# Nanobody substitutions against CbiX

The target is the bacterial cobalamin biosynthesis protein CbiX.

Target sequence: MDSKKTIKEKIGLLIIDHGSRKREANHMLFEIVKLVRSIKPDLIIYGAHMELAVPTIEDGIKWCIKNGATHIIAHPYMLSPGRHAKEDIPRMINTIVSKKSNITYEVTDPLGVDTRIAELVLKRSGF

Starting nanobody, numbered sequentially along the chain: DVQLQASGGGSVQAGGSLRLSCVASQNLSDDWNLGWYRQVPGSQRERVALIRGDVLNYAGSVEGRFTISRDNAKNSIYLQMNNLKPEDSAVYYCRAQGPRGYWGQGTQVTVSS

The predicted pose of the binder on its target:
């Protein structure tokens, strides 16, 4: 007989980029975090880097849990579904969460194809 | 690769019940995040219920009405859906997320008022 525990759902959103040796690139992720938070002020949201910089994915997961998250939505902050988005990030999340009780998680698709991205391309290109 | 086979959908009157099943082609680790999602045409897939080890997570709209469970001996996960409402009508998909993620094919649930 399985002993099961229903958790009270509190969503933490963790956006994850590749990471960079360039501080300005790593900072840009947190500008996105600020924008998302301005749109949804009550959301537990943070950023993390796969490598080369802190916070790491593990740091980001710990931060979300410390701030009350019981369900972590990991979003690969990347344009396309390459190996990092489809394999590496999901594997890293799975490894880290296997050591944590009382939480669930999911990994979303990356940014991919969206009208809003197409509009941004036009804007950046002077249209 | 893991194949997932979902079944158990159908039509039911509001207030009724259905039980969805999803059979995996191989044993799934207890620490994988397993569950059910649903999608109404024109909308994004939304989470319904997840199970990981002993931890259960439900979307607020289904908590108290739906129960997720697993049977490791049969490589299966289940969704018991009680007190169904018309807004529960959707295509339901099972998912297994370990180091990689896998989707089953959908099974239609239709709830008539």
């Amino acid at each position: 007989m399985d002993s099961k525990k229903t958790i009270k759902e509190k969503i933490g959103l963790l956006i994850i980029d590749h990471g960079s040796r360039k501080r300005e690139a790593n900072h840009m992720l947190f500008e996105i975090v600020k924008l998302v938070r301005s749109i949804k002020p009550d959301l537990i949201i943070y950023g993390a880097h796969m490598e080369l910089a802190v916070p790491t994915i593990e740091d980001g997961i710990k931060w979300c849990i410390k701030n009350g998250a019981t369900h972590i939505i990991a979003h690969p902050y990347m344009l396309s579904p390459g190996r990092h988005a489809k394999e590496d990030i999901p594997r890293m999340i799975n490894t880290i969460v296997s050591k944590k009780s009382n939480i669930t998680y999911e990994v979303t698709d990356p940014l991919g194809v969206d009208t809003r991205i197409a509009e941004l391309v036009l804007k950046r290109s002077g249209f | 690769d893991v194949q997932l086979q979902a079944s158990g959908g159908g039509s039911v009157q509001a207030g009724g019940s259905l039980r969805l099943s999803c059979v995996a082609s191989q044993n799934l680790s207890d620490d994988w995040n397993l569950g059910w999602y649903r999608q109404v045409p024109g909308s994004q897939r939304e989470r319904v219920a997840l199970i990981r080890g002993d931890v259960l997570n439900y979307a607020g709209s289904v908590e108290g009405r739906f129960t997720i469970s697993r049977d490791n001996a049969k490589n299966s996960i289940y969704l018991q859906m009680n007190n169904l409402k018309p807004e529960d009508s959707a295509v339901y998909y099972c998912r297994a997320q370990g180091p990689r993620g896998y989707w089953g094919q959908g099974t239609q649930v239709t709830v008539s008022s």

Every structure and binding effect here is a computer prediction, not a measurement.

## Round 1: D54N/V55S

In the binder's CDR2, Asp54 forms a salt bridge with target Lys4 and a backbone hydrogen bond with Lys5, while Val55 rests against target Ile7, Asn102 and Thr104. What does D54N/V55S do?

Predicted binding is weaker than for the starting design. Ser55 hydrogen-bonds to the target backbone at Asn102 and Ile103, but Asn54 finds no steady partner. The new bonds probably cannot repay the lost charge pairing and nonpolar packing.

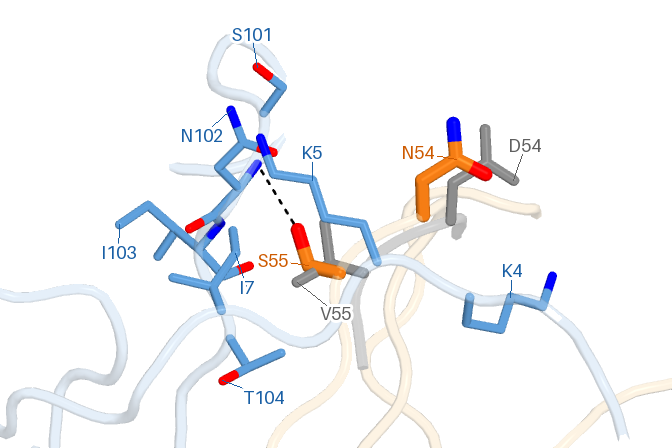
D54N/V55S, with old side chains gray, new ones orange and target residues, including Lys4, Ile7 and Asn102, blue. These views use one predicted model apiece and draw its polar contacts as dashes; some don't hold up in repeat predictions, and the text doesn't count them.

## Round 2: L56F/Y58N

Binder Leu56 lies against target Lys4 and Lys5 and pairs its backbone with Lys5 and Ile7; binder Tyr58 touches target Thr6. How does L56F/Y58N fare?

The pair weakens predicted binding. Phe56 touches target Lys5 and Thr6 without the backbone pairing, Asn58 only grazes target Glu9, and binder Asp54 loses its salt bridge. CDR2 seems to fit less closely along the target's N-terminal strand.

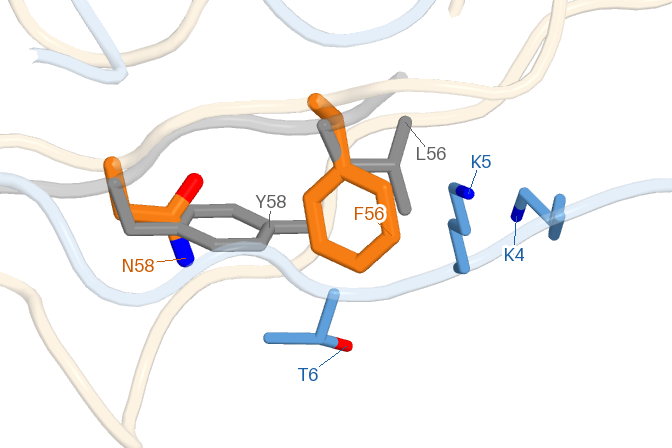
L56F/Y58N beside target Lys4, Lys5 and Thr6.

## Round 3: N57V

Binder Asn57, also in CDR2, contacts target Ile7 and Thr104. What follows from the nonpolar substitution N57V?

Predicted binding comes out weaker. Val57 keeps target Ile7 and reaches Glu9 but leaves Thr104, a contact that may matter in this setting.

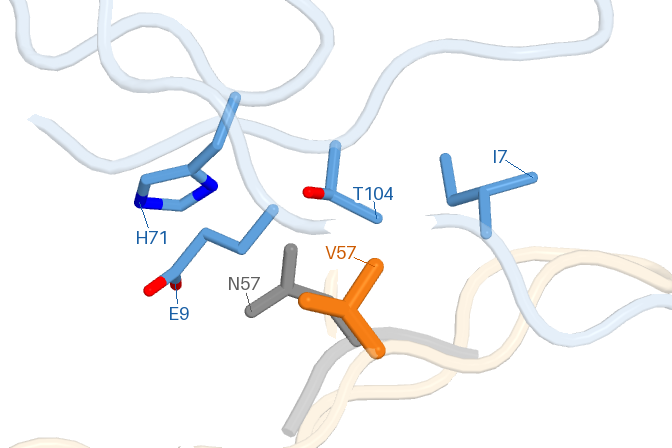
N57V among target Ile7, Glu9 and Thr104.

## Round 4: L50Y/N57R

Binder Leu50 and Asn57 both touch target Thr104, and Asn57 also meets Ile7. What happens with the larger side chains of L50Y/N57R?

The result is weaker predicted binding, so the starting design remains the running best. Tyr50 meets target His71 and hydrogen-bonds to Glu106, while Arg57 bonds to target Thr70, Asn102 and Thr104. These added contacts do not explain the decline.

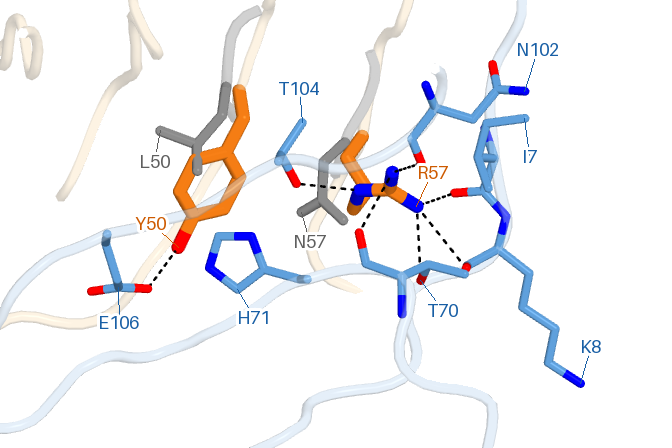
L50Y/N57R with target Thr70, His71, Thr104 and Glu106.

## Round 5: L50Y/I51R

Binder Leu50 sits on target Thr104, and its neighbour Ile51 only brushes target Lys4. What does L50Y/I51R bring?

Predicted binding is stronger, and both substitutions enter the running best. Tyr50 spans target His71 and Thr104 and hydrogen-bonds to Glu9, while the binder's framework Arg47 settles against target Ile11 and Ile73. Arg51 puts a positive charge near target Lys4, normally unfavourable, so the ring's broader packing is a plausible source of the gain, although this round cannot separate the two.

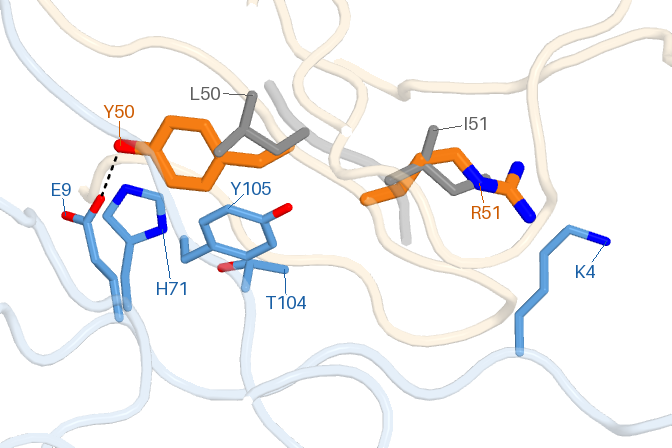
L50Y/I51R near target Lys4, Glu9, His71 and Thr104.

## Round 6: L56Y

Binder Leu56 now touches target Lys4 and Thr6, with backbone bonds to Lys5 and Ile7. How does L56Y compare?

It makes predicted binding weaker. Tyr56 keeps the backbone bonds but trades target Thr6 for Lys5, and binder Asp54 stops touching target Lys4. Together with round 2, this suggests that a ring here disturbs the neighbouring fit.

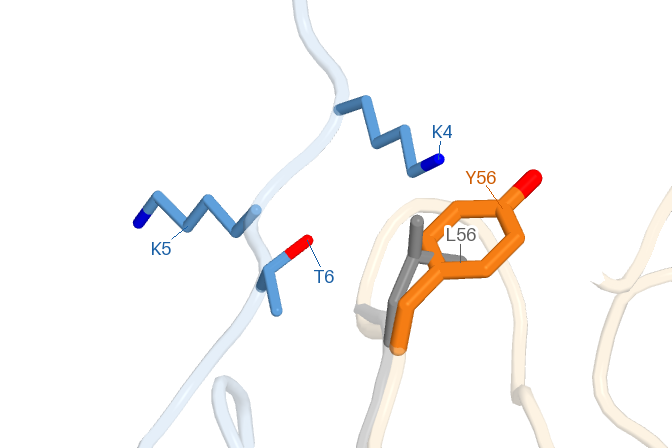
L56Y alongside target Lys4, Lys5 and Thr6.

## Round 7: N33H/R52L

Asn33 in the binder's CDR1 touches target Thr104 and Tyr105, bonding to the latter's backbone. Binder Arg52 hydrogen-bonds to the target backbone at Val97, Lys100 and Ile103 and leans on Val97 and Tyr105. What comes of N33H/R52L?

Predicted binding is far weaker, and the nanobody can no longer be placed reliably. Leucine's side chain cannot donate hydrogen bonds as arginine's does, a likely cause, though His33 may contribute.

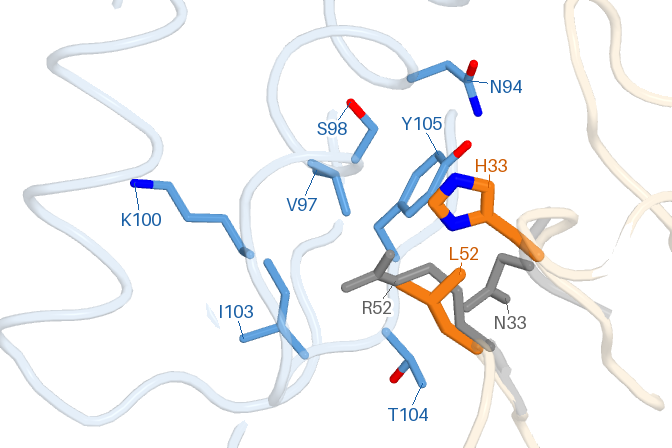
N33H/R52L laid onto the earlier design's pose, near target Val97, Lys100, Ile103 and Tyr105.

## Round 8: R52K/P99A

Binder Arg52 holds the target backbone from the end of a helix through the following loop. Pro99 in CDR3 touches that helix at Arg91 and Asn94, with a backbone bond to Arg91. What is the effect of R52K/P99A?

This variant has weaker predicted binding. Lys52 keeps arginine's partners, whereas Ala99 retains only packing against target Arg91. The reduced helix contact may be responsible, but lysine could also be an imperfect stand-in.

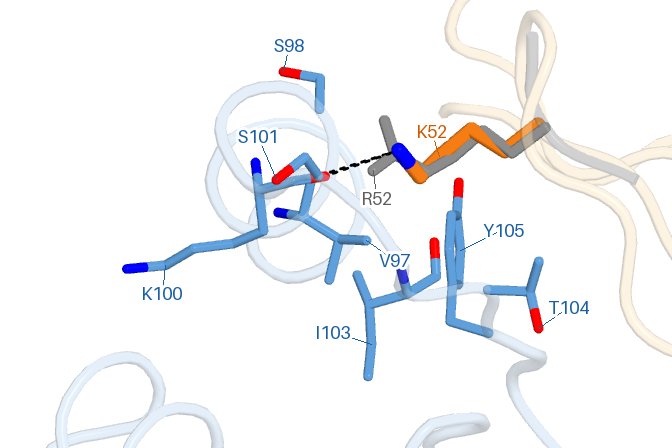
R52K with target Val97, Lys100, Ile103 and Tyr105.

## Round 9: N57M

In the running best, Asn57 touches target Ile7 and Glu9 and hydrogen-bonds to Thr104 and the backbone of Glu9 and Thr70. Where does N57M lead?

Predicted binding is about the same, and Asn57 stays. Met57 lies against target Ile7, Thr70 and Thr104, so nonpolar packing apparently makes up for the lost hydrogen bonds.

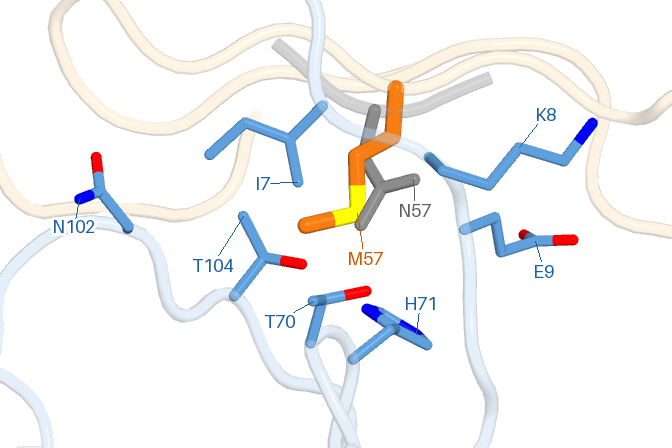
N57M amid target Ile7, Glu9, Thr70 and Thr104.

## Round 10: V55A/Y58K

Binder Val55 contacts target Ile7 and Asn102, and binder Tyr58 rests on target Thr6. How does the design respond to V55A/Y58K?

Predicted binding becomes much weaker, and the pose shifts. Ala55 touches target Asn102 and Ile103 but not Ile7; Lys58 keeps target Thr6 and adds backbone bonds to Ile7 and Glu9. As with serine earlier, a small residue at 55 may leave Ile7 poorly covered, though neither is tested alone.

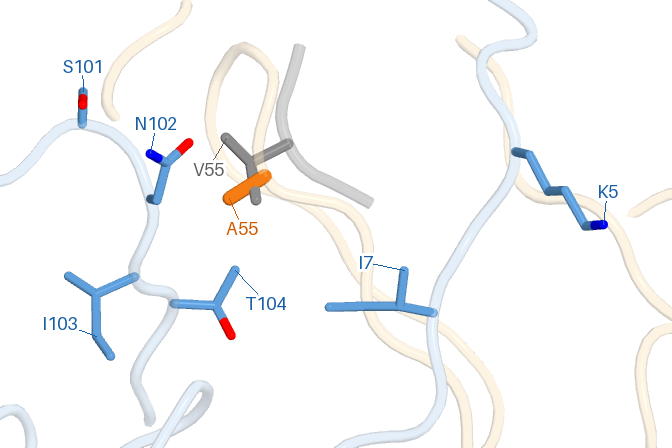
V55A near target Ile7, Asn102 and Ile103.

## Round 11: Y50L

Binder Tyr50 covers target His71 and Thr104 and bonds to Glu9. What if Y50L restores leucine while Arg51 stays?

Far weaker predicted binding follows. Leu50 reaches only target Thr104, and binder Arg47 loses its packing against target Ile11, Ile73 and Glu106. This isolates position 50 and supports tyrosine as the source of the gain in round 5, perhaps partly by positioning Arg47.

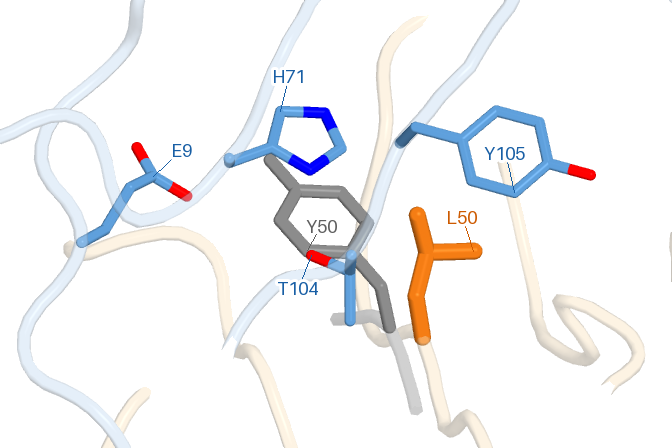
Y50L facing target Glu9, His71 and Thr104.

## Round 12: Y50L/V55L

Binder Tyr50 again starts against target Glu9, His71 and Thr104, and Val55 against target Ile7 and Asn102. What does Y50L/V55L yield?

Predicted binding is weaker than for the running best. Leu50 makes only glancing contact, while Leu55 spreads across target Lys5, Ile7, Asn102, Ile103 and Thr104. The drop is smaller than with Y50L alone, suggesting that the larger residue at 55 partly compensates.

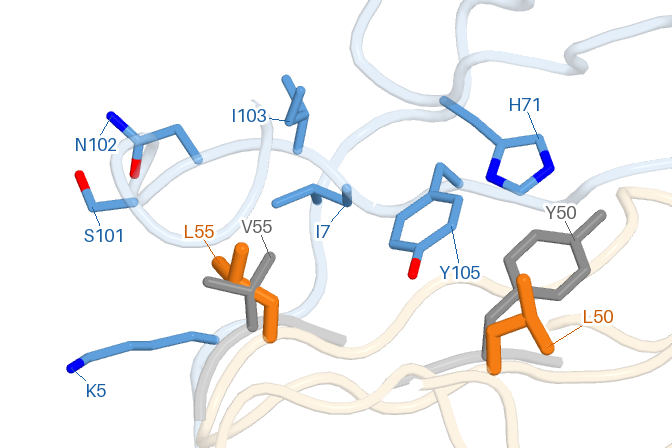
Y50L/V55L with target Lys5, Ile7, His71 and Asn102.

## Round 13: R52E/V55Y

Binder Arg52 bonds to the target backbone at Val97, Lys100 and Ile103, and Val55 meets target Ile7 and Asn102. How does R52E/V55Y turn out?

It leaves predicted binding far weaker, with no dependable binding geometry. Glutamate probably suits backbone carbonyl oxygens poorly, being negative and unable to donate hydrogen bonds. Tyr55 might also crowd its site.

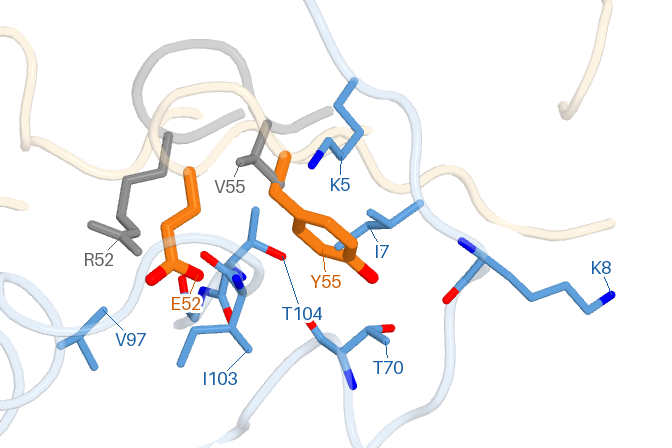
R52E/V55Y laid onto the earlier design's pose, near target Ile7, Val97 and Ile103.

## Round 14: D31Y/P99V

Two binder residues face the target helix: Asp31 in CDR1 touches Ser98, and Pro99 touches Arg91 and Asn94. What does D31Y/P99V change?

Predicted binding weakens. Tyr31 only skims target Asn94, while Val99 contacts target Glu87 and Arg91 but loses Asn94 and the backbone bond to Arg91. Either substitution could loosen the fit against the helix.

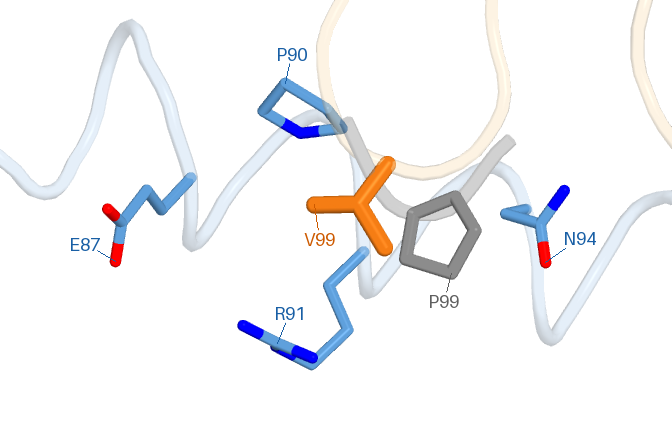
P99V beside target Glu87, Pro90, Arg91 and Asn94.

## Round 15: Y50F

Binder Tyr50 lays its ring on target His71 and Thr104 and hydrogen-bonds to Glu9. What happens when Y50F removes the hydroxyl?

Predicted binding grows stronger, and Phe50 joins the running best. It keeps target His71 and Thr104 and adds packing against Glu106. The ring appears to be the useful part; the hydroxyl's bond may not have repaid the cost of shedding water.

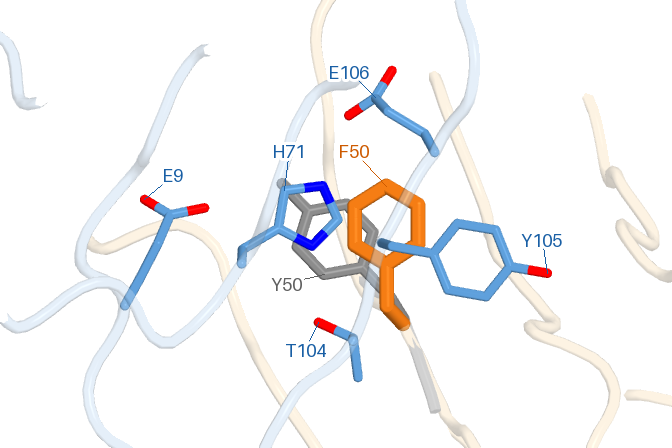
Y50F with target Glu9, His71, Thr104 and Glu106.

## Round 16: A59Y/G98A

Binder Ala59 scarcely reaches target Glu9, and Gly98 in CDR3 lightly brushes target Pro90, Asn94 and Tyr105. What results from A59Y/G98A?

Together they give weaker predicted binding. Tyr59 touches target Glu9 and Ile11, while binder Arg47 loses its Glu9 salt bridge and Ile11 contact and pairs with target Glu106. Ala98 has no lasting contact. Tyr59 may compete with Arg47, or CDR3 may need glycine's flexibility.

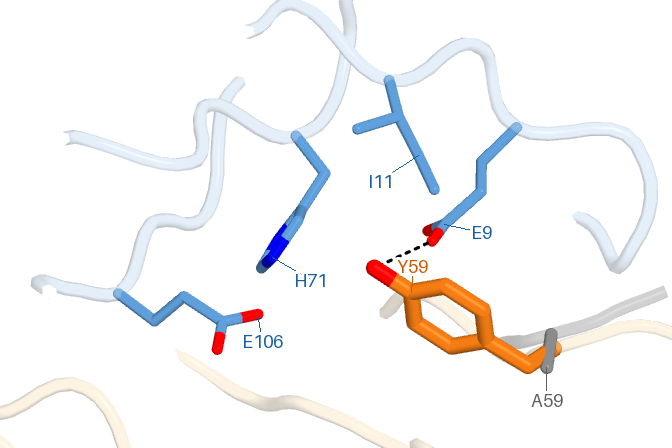
A59Y near target Glu9, Ile11, His71 and Glu106.

## Round 17: N33T/N57V

Binder Asn33 touches target Thr104 and Tyr105, bonding to the Tyr105 backbone. Binder Asn57 contacts target Ile7, Glu9 and Thr104, with hydrogen bonds to Thr70 and Thr104. How does N33T/N57V perform?

Stronger predicted binding makes this the running best. Thr33 preserves asparagine's contacts, and Val57 touches target Ile7, Glu9 and, unlike in round 3, Thr104. In the binder's CDR3, Arg95 gains a salt bridge to target Glu106 and Gln97 a bond to the target's Val107 backbone. Since N57V alone was unfavourable earlier, the gain may come from Thr33 or from valine's changed surroundings.

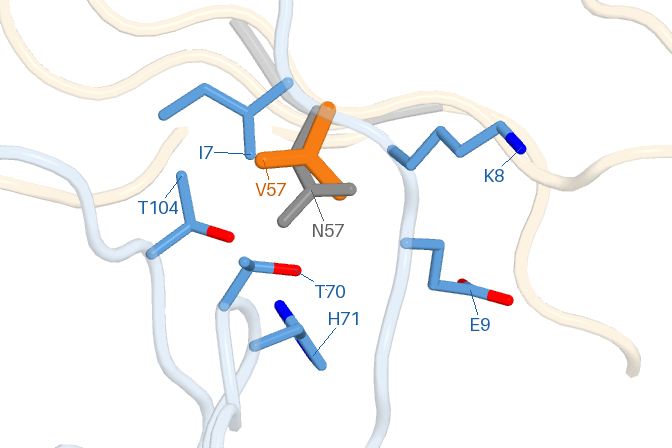
N57V among target Ile7, Glu9, Thr70 and Thr104.

## Round 18: R52W/P99I

Binder Arg52 still bonds to the target backbone at Val97, Lys100 and Ile103, and Pro99 rests on target Arg91 and Asn94. What does R52W/P99I produce?

Predicted binding is much weaker, and no trustworthy pose emerges. Tryptophan probably cannot reproduce arginine's fan of hydrogen bonds. Ile99 may add to the loss, but every variant lacking a positive residue at 52 behaves this way.

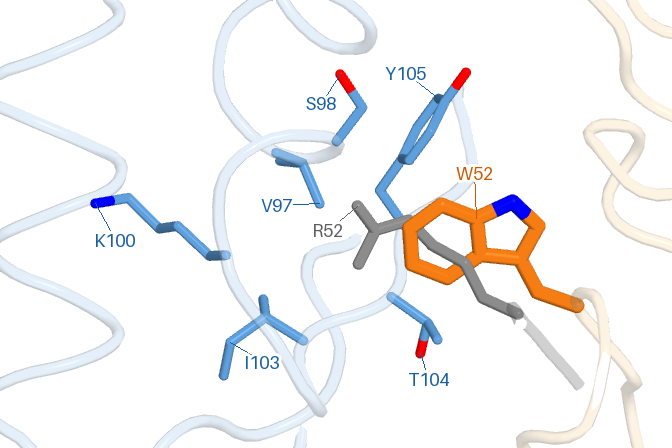
R52W beside target Val97, Lys100, Ile103 and Tyr105.

## Round 19: F50L/V57T

Binder Phe50 covers target His71 and Thr104, and Val57 meets target Ile7, Glu9 and Thr104. What comes of F50L/V57T?

The pair makes predicted binding weaker. Leu50 keeps both partners, but Thr57 retains only target Ile7, and binder Arg47 moves from target Ile73 toward His71 and Glu106. Looser packing is a plausible cause, with neither substitution isolated.

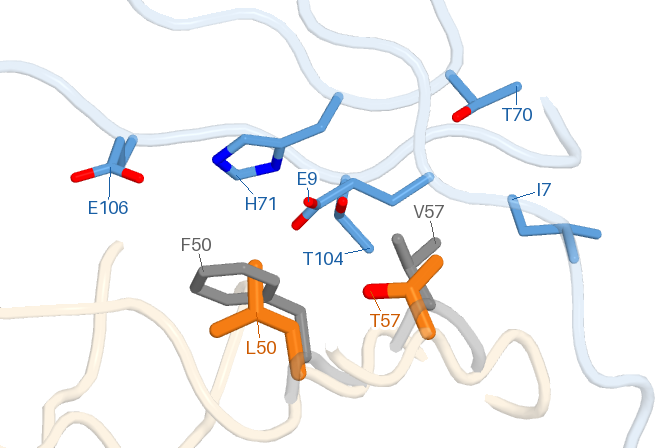
F50L/V57T with target Ile7, Glu9, His71 and Thr104.

## The final design: N33T/L50F/I51R/N57V

The overall best comes from round 17, with predicted binding far stronger than at the start and a confidently modelled interface.

Final sequence: DVQLQASGGGSVQAGGSLRLSCVASQNLSDDWTLGWYRQVPGSQRERVAFRRGDVLVYAGSVEGRFTISRDNAKNSIYLQMNNLKPEDSAVYYCRAQGPRGYWGQGTQVTVSS

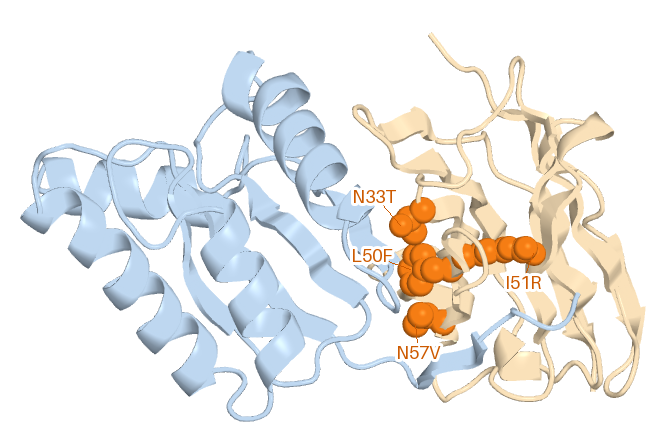
The final complex, with the target pale blue, the binder pale orange and the side chains of N33T/L50F/I51R/N57V as orange spheres.

## What CbiX wants from a binder

The predictions favor a long, positive hydrogen-bond donor at binder position 52, preferably arginine, facing the target backbone at Val97, Lys100 and Ile103. At 50 they favor an aromatic ring over target His71 and Thr104, with phenylalanine ahead of tyrosine and leucine well behind.

Along the target's N-terminal strand, they favor binder Asp54, a medium-sized nonpolar residue at 55, and Leu56 with its backbone pairing intact. Position 57 accepts polar or nonpolar residues depending on its surroundings, and valine does well alongside Thr33. Arg51 is carried along without evidence of a benefit of its own.

Elsewhere, the best model pairs binder Thr33 and Gln97 with target Tyr105, and binder Pro99 with the helix. Binder Arg47, Arg95 and Arg100 form salt bridges with target Glu9, Glu106 and Glu87, respectively.

The predictions argue against leucine at 50 and a ring at 56. Less certainly, because the evidence comes from paired substitutions, they also disfavor nonpolar or acidic residues at 52, small ones at 55, bulk at 59 and replacing Pro99.